Designing a minibinder for ribosomal protein L7Ae

The starting design is a helical minibinder of 93 residues, with no reliably predicted position on its target, ribosomal protein L7Ae from Shuttleworthia. All structures and outcomes here are computed predictions, untested by experiment.

Target sequence: MNRVLQFLGLCARGRHVQSGAFSVEKNVKRHRAALVVVAEDASENTKKDFRDMCSYYHTDLRIYGSKISIGHAIGQKMRAVVCVTDRKMAEALCQKIDAESTTE

Starting binder sequence: SNEVVLDYIEDFLYDIVEADDKIDLAVELMKKLFEKNKISEKEARKFIEKKFEKYEKKYDIGAKNEEIRLKNEKKFVKEFSKDILELYKKKKQ

Structure prediction before any mutation:
């Protein structure tokens, strides 16, 4: 399991992760989601819904991982969408995700 | 297209089938899918309850072996999603 997914797992053990599309939607709308992570293999409709929602509510969003890998990282089955509720952990996770996209 | 709608339904159902409030959440999914006035909440709830009863009898999604449980869950979700899609297509006409 890579460093991004290991850190997501740490966030989940600290009870800073909410998972599932409806749970994440609720947390975004209540301004409790600091970062939303959508699986790369989530449907285009799911990606669009959460891009639009996060843009409206000014919530950071990243497309990362797979439904299987995200679910496994947080001790769950397949998850298309999760969020991190702690702002410092969300910032660190964003930095880890962004660092992967700049690696050559 | 029907494939895009099916994938969308599946993304939500994977989250729903494990939830304590799965019936209420599945009804909310149907309300997201169906245009206003195409299905009542009572009709949607009856459909959802029947499908959970049917597929929970057919597939053991609580199996202790993780590999078996994941296989069963995928089949459960695929078949349930197809039934929802078929109702969506019928109501769209």
């Amino acid at each position: 399991m890579n460093r991004v997914l290991q850190f997501l797992g740490l966030c989940a053990r600290g009870r800073h992760v909410q998972s599932g599309a409806f749970s994440v939607e609720k947390n975004v709308k209540r301004h409790r989601a600091a970062l939303v992570v959508v699986a790369e293999d989530a449907s285009e409709n799911t990606k669009k819904d959460f891009r639009d929602m996060c843009s409206y509510y000014h919530t950071d969003l990243r497309i990362y991982g797979s439904k299987i890998s995200i679910g496994h990282a947080i001790g769950q089955k397949m998850r298309a969408v999760v969020c991190v509720t702690d702002r410092k952990m969300a910032e660190a996770l964003c930095q880890k995700i962004d660092a992967e996209s700049t690696t050559e | 297209s029907n494939e895009v709608v099916l994938d969308y339904i599946e993304d939500f159902l994977y989250d729903i089938v494990e939830a304590d409030d799965k019936i209420d959440l599945a009804v909310e999914l149907m309300k997201k899918l169906f245009e206003k006035n195409k299905i009542s909440e009572k009709e949607a709830r009856k459909f959802i309850e029947k499908k959970f009863e049917k597929y929970e009898k057919k597939y053991d999604i609580g199996a202790k072996n993780e590999e078996i449980r994941l296989k069963n869950e995928k089949k459960f979700v695929k078949e349930f999603s197809k039934d929802i899609l078929e109702l969506y297509k019928k109501k769209k006409q």

Each mutant is built from the best design so far, called the parent sequence, and compared with it. Substitutions are always in the binder.

1. Carrying V4S, the modelled complex appears more stable than that of the starting design. In the binder's first helix, a greasy valine gives way to a small serine that hydrogen bonds to target N45. A polar side chain suits this polar neighbour, and the bond may help the binder settle into a defined position. This mutant becomes the parent sequence.

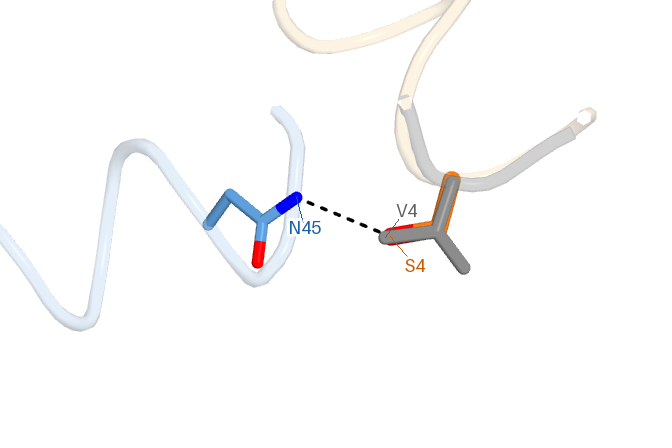
V4S beside target N45, with the old side chain in gray, the new one in orange and the target residue in blue. Dashes in these pictures mark polar contacts in a single prediction; a bond that most other predictions lack is treated as absent in the text.

2. With I16W and E18W, predicted binding is diminished. In the parent sequence, first-helix I16 rests against target F22, while E18, in a loop, forms a salt bridge with target K77. Two tryptophans add considerable bulk and remove that charge pair, and the binder can no longer be placed reliably. Either substitution could be responsible, and neither is kept.

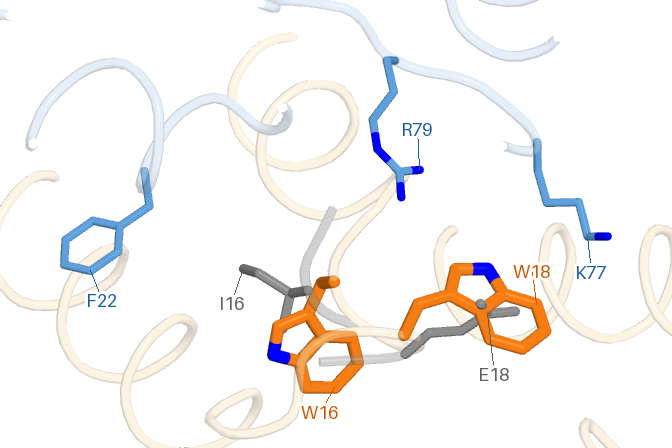
I16W and E18W, shown with target F22, K77 and R79.

3. For Y14R with K32L, the predicted binding outlook is strongly negative. Binder Y14, on the first helix, lies against target M78, and binder K32, on the second, touches target F22 and pairs with target E25. The mutant has no dependable pose. Arginine may be a poor replacement for an aromatic ring beside methionine, and leucine cannot form a salt bridge, but their effects cannot be separated. The parent sequence stays.

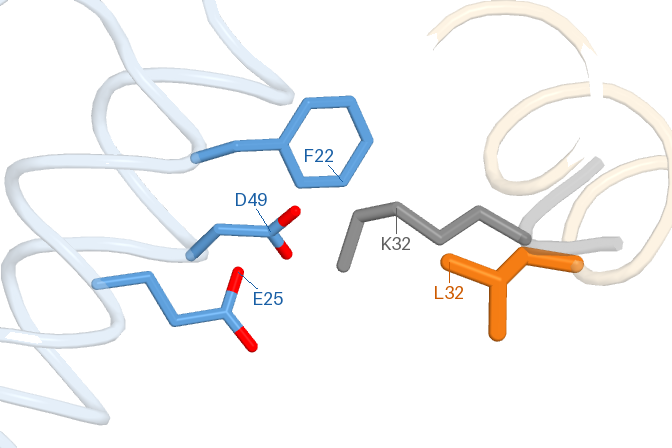
K32L overlaid on the parent sequence's pose, near target F22, E25 and D49.

4. The variant with D7F, Y8F, E18D and L25E is predicted to bind the target far worse. Binder Y8 normally lies against target N45 and T46 and hydrogen bonds to target D49, and phenylalanine lacks the hydroxyl for such a bond. E18D shortens the partner of target K77, L25E brings charge near target F22, and D7F adds a ring where the binder only grazes target S43. Any of these might explain why the placement becomes uncertain, and all are dropped.

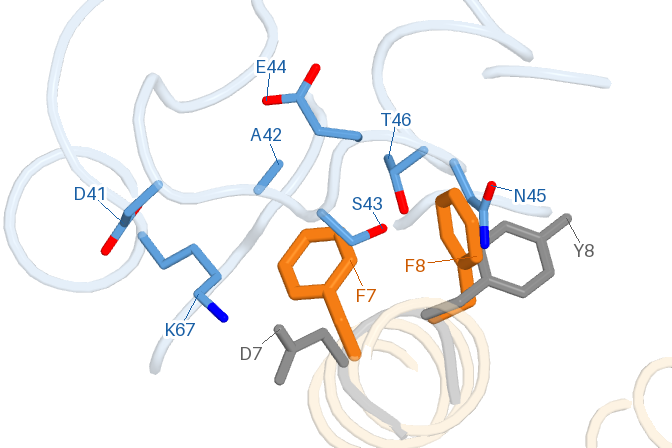
Y8F and D7F overlaid on the parent sequence's pose, with target residues D41 through T46 and K67.

5. Carrying D11N and F12E, the modelled complex appears much less stable. Binder D11 sits in a polar network, with a salt bridge to target K67 and hydrogen bonds to target T46 and to both the side chain and backbone of target S43. Next door, binder F12 covers target A21 and F22. The substitutions remove charge from a site that seems suited to it and add charge at a nonpolar patch. No clear pose emerges, and both are discarded.

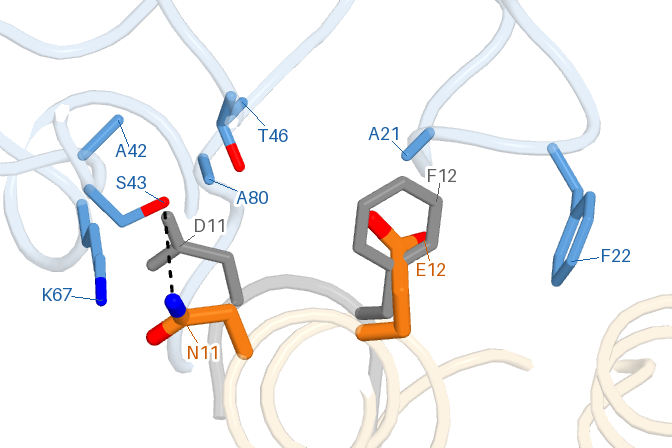
D11N and F12E among target A21, F22, S43, T46 and K67.

6. With S4T, Y8L, L25Y and K32R, predicted binding is sharply diminished. In the parent sequence, S4 and Y8 hydrogen bond to target N45 and D49 respectively, L25 brushes target F22, and K32 pairs with target E25. Threonine and arginine retain similar chemistry, so the loss of the tyrosine at position 8 or the added bulk at 25 is a natural suspect. Without a trustworthy pose, that remains a guess. None is carried forward.

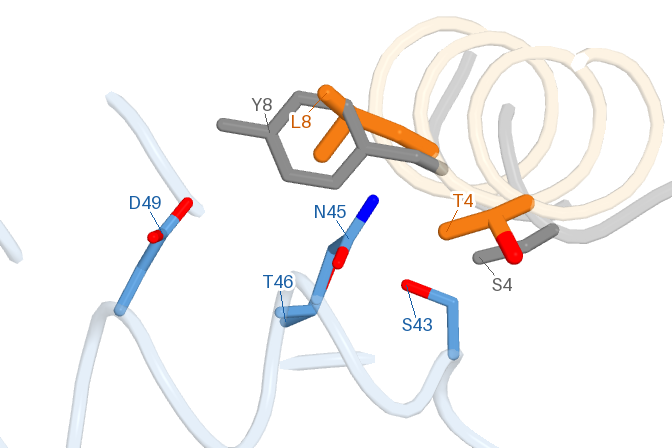
Y8L and S4T beside target S43, N45, T46 and D49.

7. For D11E with E18Q, the predicted binding outlook is strongly positive. Glutamate keeps the charge and polar bonds of aspartate but is one carbon longer, and it adds packing against target S43, K67 and M78. Binder Y14 also gains contact with target K77 and a backbone hydrogen bond to target R79. Meanwhile, binder Q18 gives up the salt bridge to target K77, and a few other contacts lapse, including binder K32's pairing with target E25. The longer acid plausibly seats the helix better, although this mutant does not isolate it. Both substitutions enter the parent sequence.

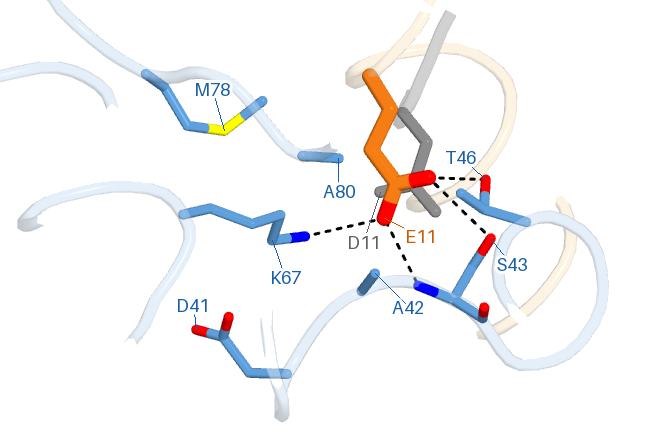
D11E surrounded by target A42, S43, T46, K67, M78 and A80.

8. The variant with E11D, D15E, L25A and L70Q is expected to bind the target much worse. Besides shortening the acid at position 11, it lengthens binder D15, which fits against target G20, hydrogen bonds to the backbone of target A21 and pairs with target R79. It also replaces leucines that touch target F22 and K77. The binder loses its defined placement, perhaps because hydrogen bonds need suitable reach as well as suitable chemistry. The parent sequence is unchanged.

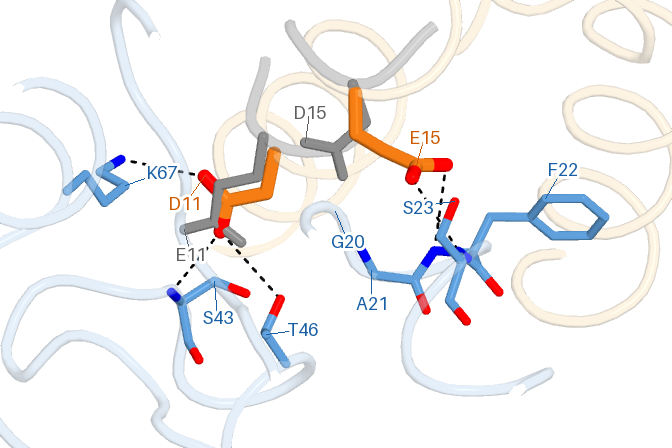
E11D and D15E with target G20, A21, S43, T46 and K67.

9. Carrying E11R and F12W, the modelled complex appears far less stable. Arginine puts a positive charge where binder E11 pairs with target K67, which probably turns attraction into repulsion. Tryptophan is aromatic like binder F12, but may be too large for its place against target A21 and F22. There is no reliable pose to distinguish these explanations, and neither substitution is retained.

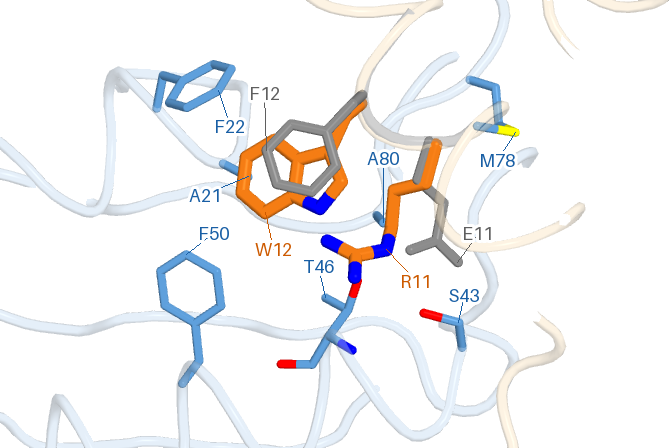
E11R and F12W overlaid on the parent sequence's pose, near target A21, F22, S43 and T46.

10. With D7N, L70N and K74D, predicted binding is enhanced. Binder N7 only skims target S43. On the fourth helix, N70 touches target K77 as the leucine did, while D74 makes lighter contact with it than the lysine did. Binder I16 loses its contact with target F22, so packing does not explain the gain. One possibility is that swapping a positive charge for a negative one near target K77 relieves repulsion. All three join the parent sequence.

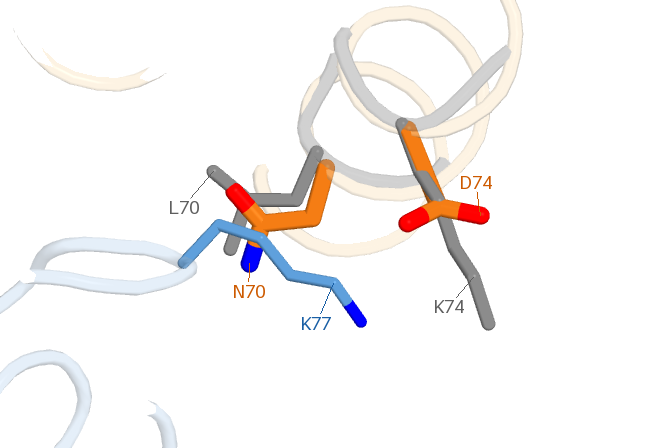
L70N and K74D next to target K77.

11. For E10M, E11Q and Y14R together, the predicted binding outlook is strongly negative. Binder E10 has no consistent target contact, but the other two positions are closely engaged. Glutamine resembles binder E11 in shape yet cannot form its salt bridge to target K67, and arginine replaces the ring that lies against target K77 and M78. As in the earlier mutant containing Y14R, the pose becomes uncertain, though neither tests it alone. All three are dropped.

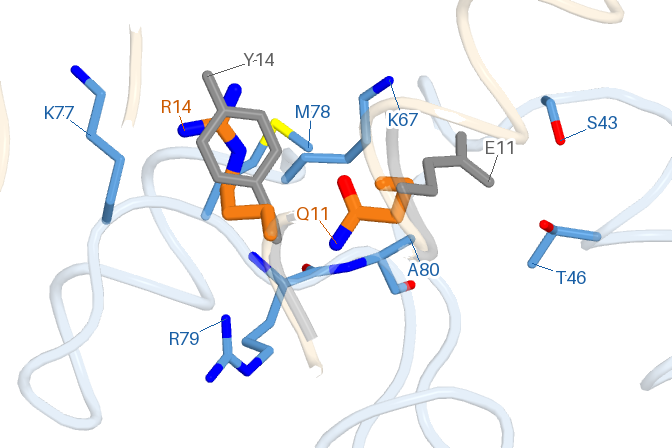
E11Q and Y14R overlaid on the parent sequence's pose, with target S43, T46, K67, K77, M78 and R79.

12. The E73Q variant is predicted to bind the target worse. Binder E73, on the fourth helix, makes only glancing contact with target K77, and glutamine makes no lasting contact at all. Opposite charges attract over a distance, so the acid may help even without a salt bridge. Elsewhere, target R79 trades its hydrogen bond with binder Y14 for one with binder Q18, and binder I16 returns to target F22. The parent sequence keeps E73.

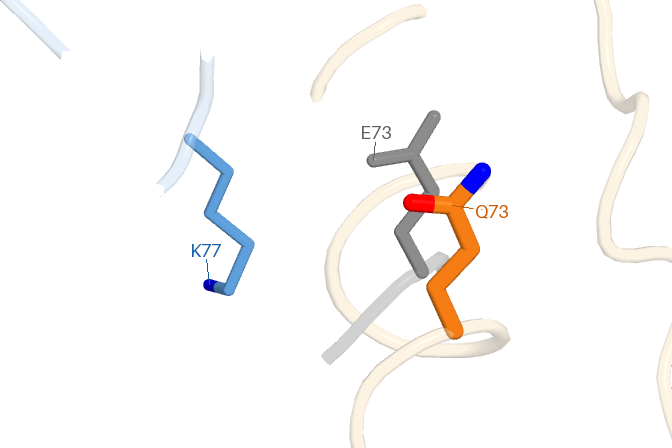
E73Q close to target K77.

13. Carrying E11D and N70A, the modelled complex appears much less stable. Binder A70 still touches target K77, and D11 keeps the hydrogen bonds and salt bridge of glutamate. However, the shorter acid loses packing against target S43 and K67, and binder Y14 loses its contact with target K77 and its bond to target R79. This reverses several gains of mutant 7 and suggests that length matters at position 11, though N70A may share the cost. Neither is kept.

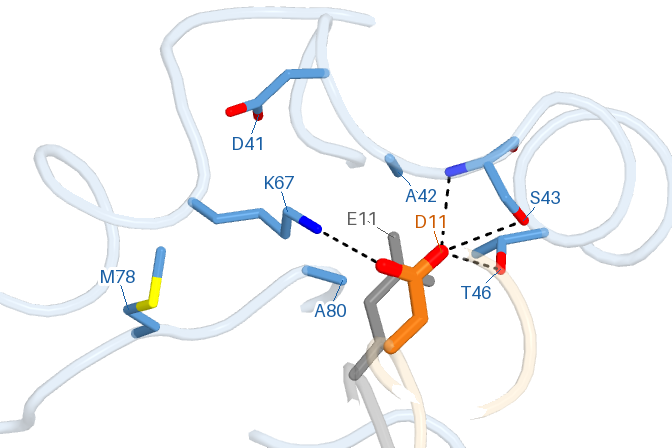
E11D amid target A42, S43, T46, K67, M78 and A80.

14. With E28K alone, predicted binding is greatly diminished. Binder E28, on the second helix, leans against target F22, and with lysine there the binder has no well-defined position. The charge reversal may upset the local electrostatic balance, but the glutamate has no salt bridge with the target to lose, and the contacts offer no clear explanation. The parent sequence stands.

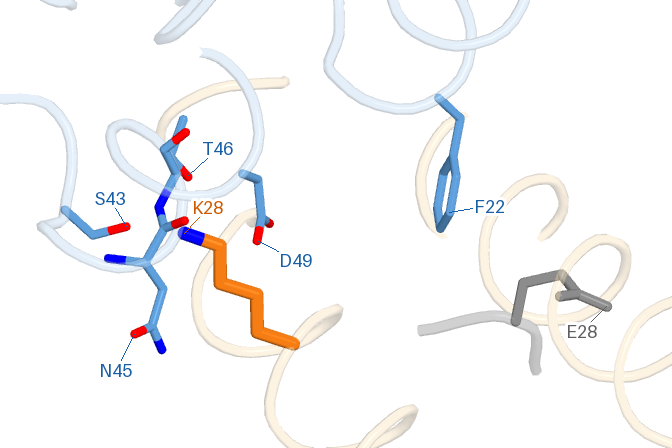
E28K overlaid on the parent sequence's pose, with target F22, N45, T46 and D49.

15. For V5T, E10Q, E28K and L29F together, the predicted binding outlook is positive. Binder F29 presses against target F22, which the leucine only grazed, and K28 lies against the same ring. Binder T5 has no steady contact, and Q10 just reaches target M78. Binder K32 gains a salt bridge to target D49, while binder F12 loses touch with target A21. Since E28K alone is strongly unfavorable, its companions apparently offset or alter its effect, with the new aromatic contact a plausible reason. All four pass into the parent sequence.

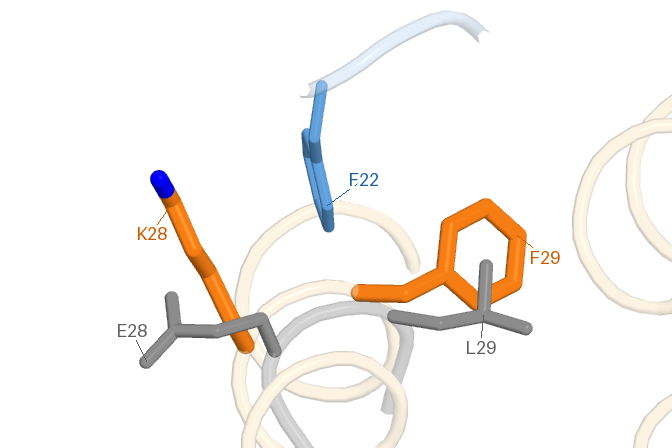
E28K and L29F beside target F22.

16. The variant with F29N and D74Q is expected to bind the target far worse. The small, polar N29 no longer holds contact with target F22, and neutral Q74 touches target K77 without the salt bridge that D74 now makes in the parent sequence. Binder F12 also leaves target F22, and binder Y8 loses its bond to target D49. A new hydrogen bond from binder N7 to target K67 seems too little to compensate. Either substitution could drive the decline, and both are discarded.

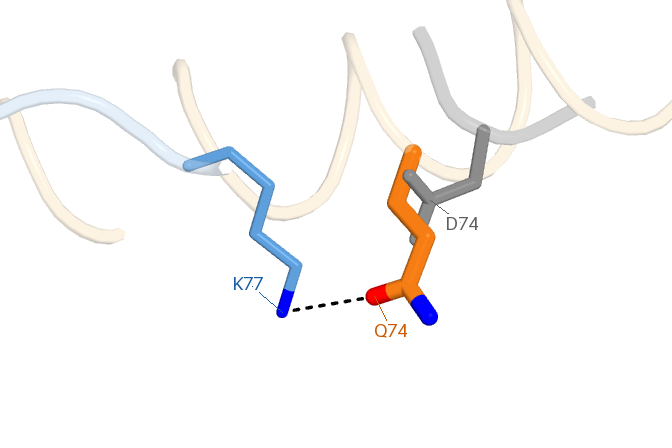
D74Q alongside target K77.

The best design overall is mutant 15, which has a confidently modelled interface and is predicted to bind far better than the start. It carries V4S, V5T, D7N, E10Q, D11E, E18Q, E28K, L29F, L70N and K74D.

Final binder sequence: SNESTLNYIQEFLYDIVQADDKIDLAVKFMKKLFEKNKISEKEARKFIEKKFEKYEKKYDIGAKNEEIRNKNEDKFVKEFSKDILELYKKKKQ

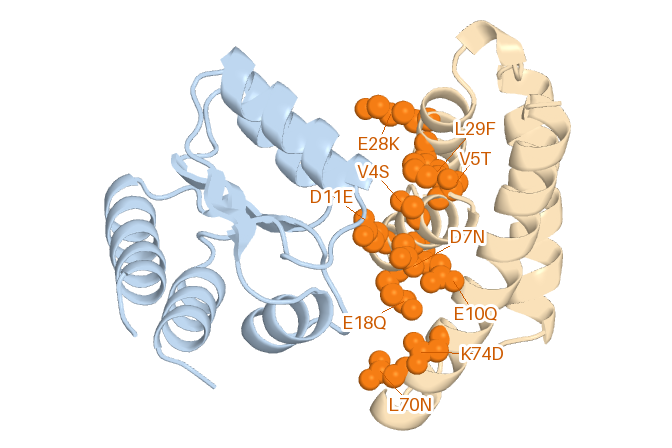
The final complex, with the target in pale blue, the binder in pale orange and side chains that differ from the start as orange spheres.

The predictions favor a binder whose first helix centres on a glutamate at position 11, long enough to pack closely while bonding to target S43, T46 and K67. Around it, Y8 offers a hydrogen bond to target D49, Y14 lays a ring against target K77 and M78, and the short acid D15 meets the backbone of target A21. Serine is favored over valine at position 4, although its early bond is not among the final design's main contacts.

Two other target sites shape the design. Target F22 favors nonpolar company, supplied by binder F12, L25 and F29, with K28 alongside and binder K32 pairing with target D49. Target K77 appears to favor nearby acids, at binder positions 73 and 74.

The predictions argue against neutralizing E73 or introducing E28K by itself. They also disfavor mutants that shorten, neutralize or reverse the acid at 11, replace the tyrosines at 8 and 14, or put polar residues or tryptophan in place of the nonpolar side chains around target F22. Those changes all come in combinations, so the individual cost of each remains an inference.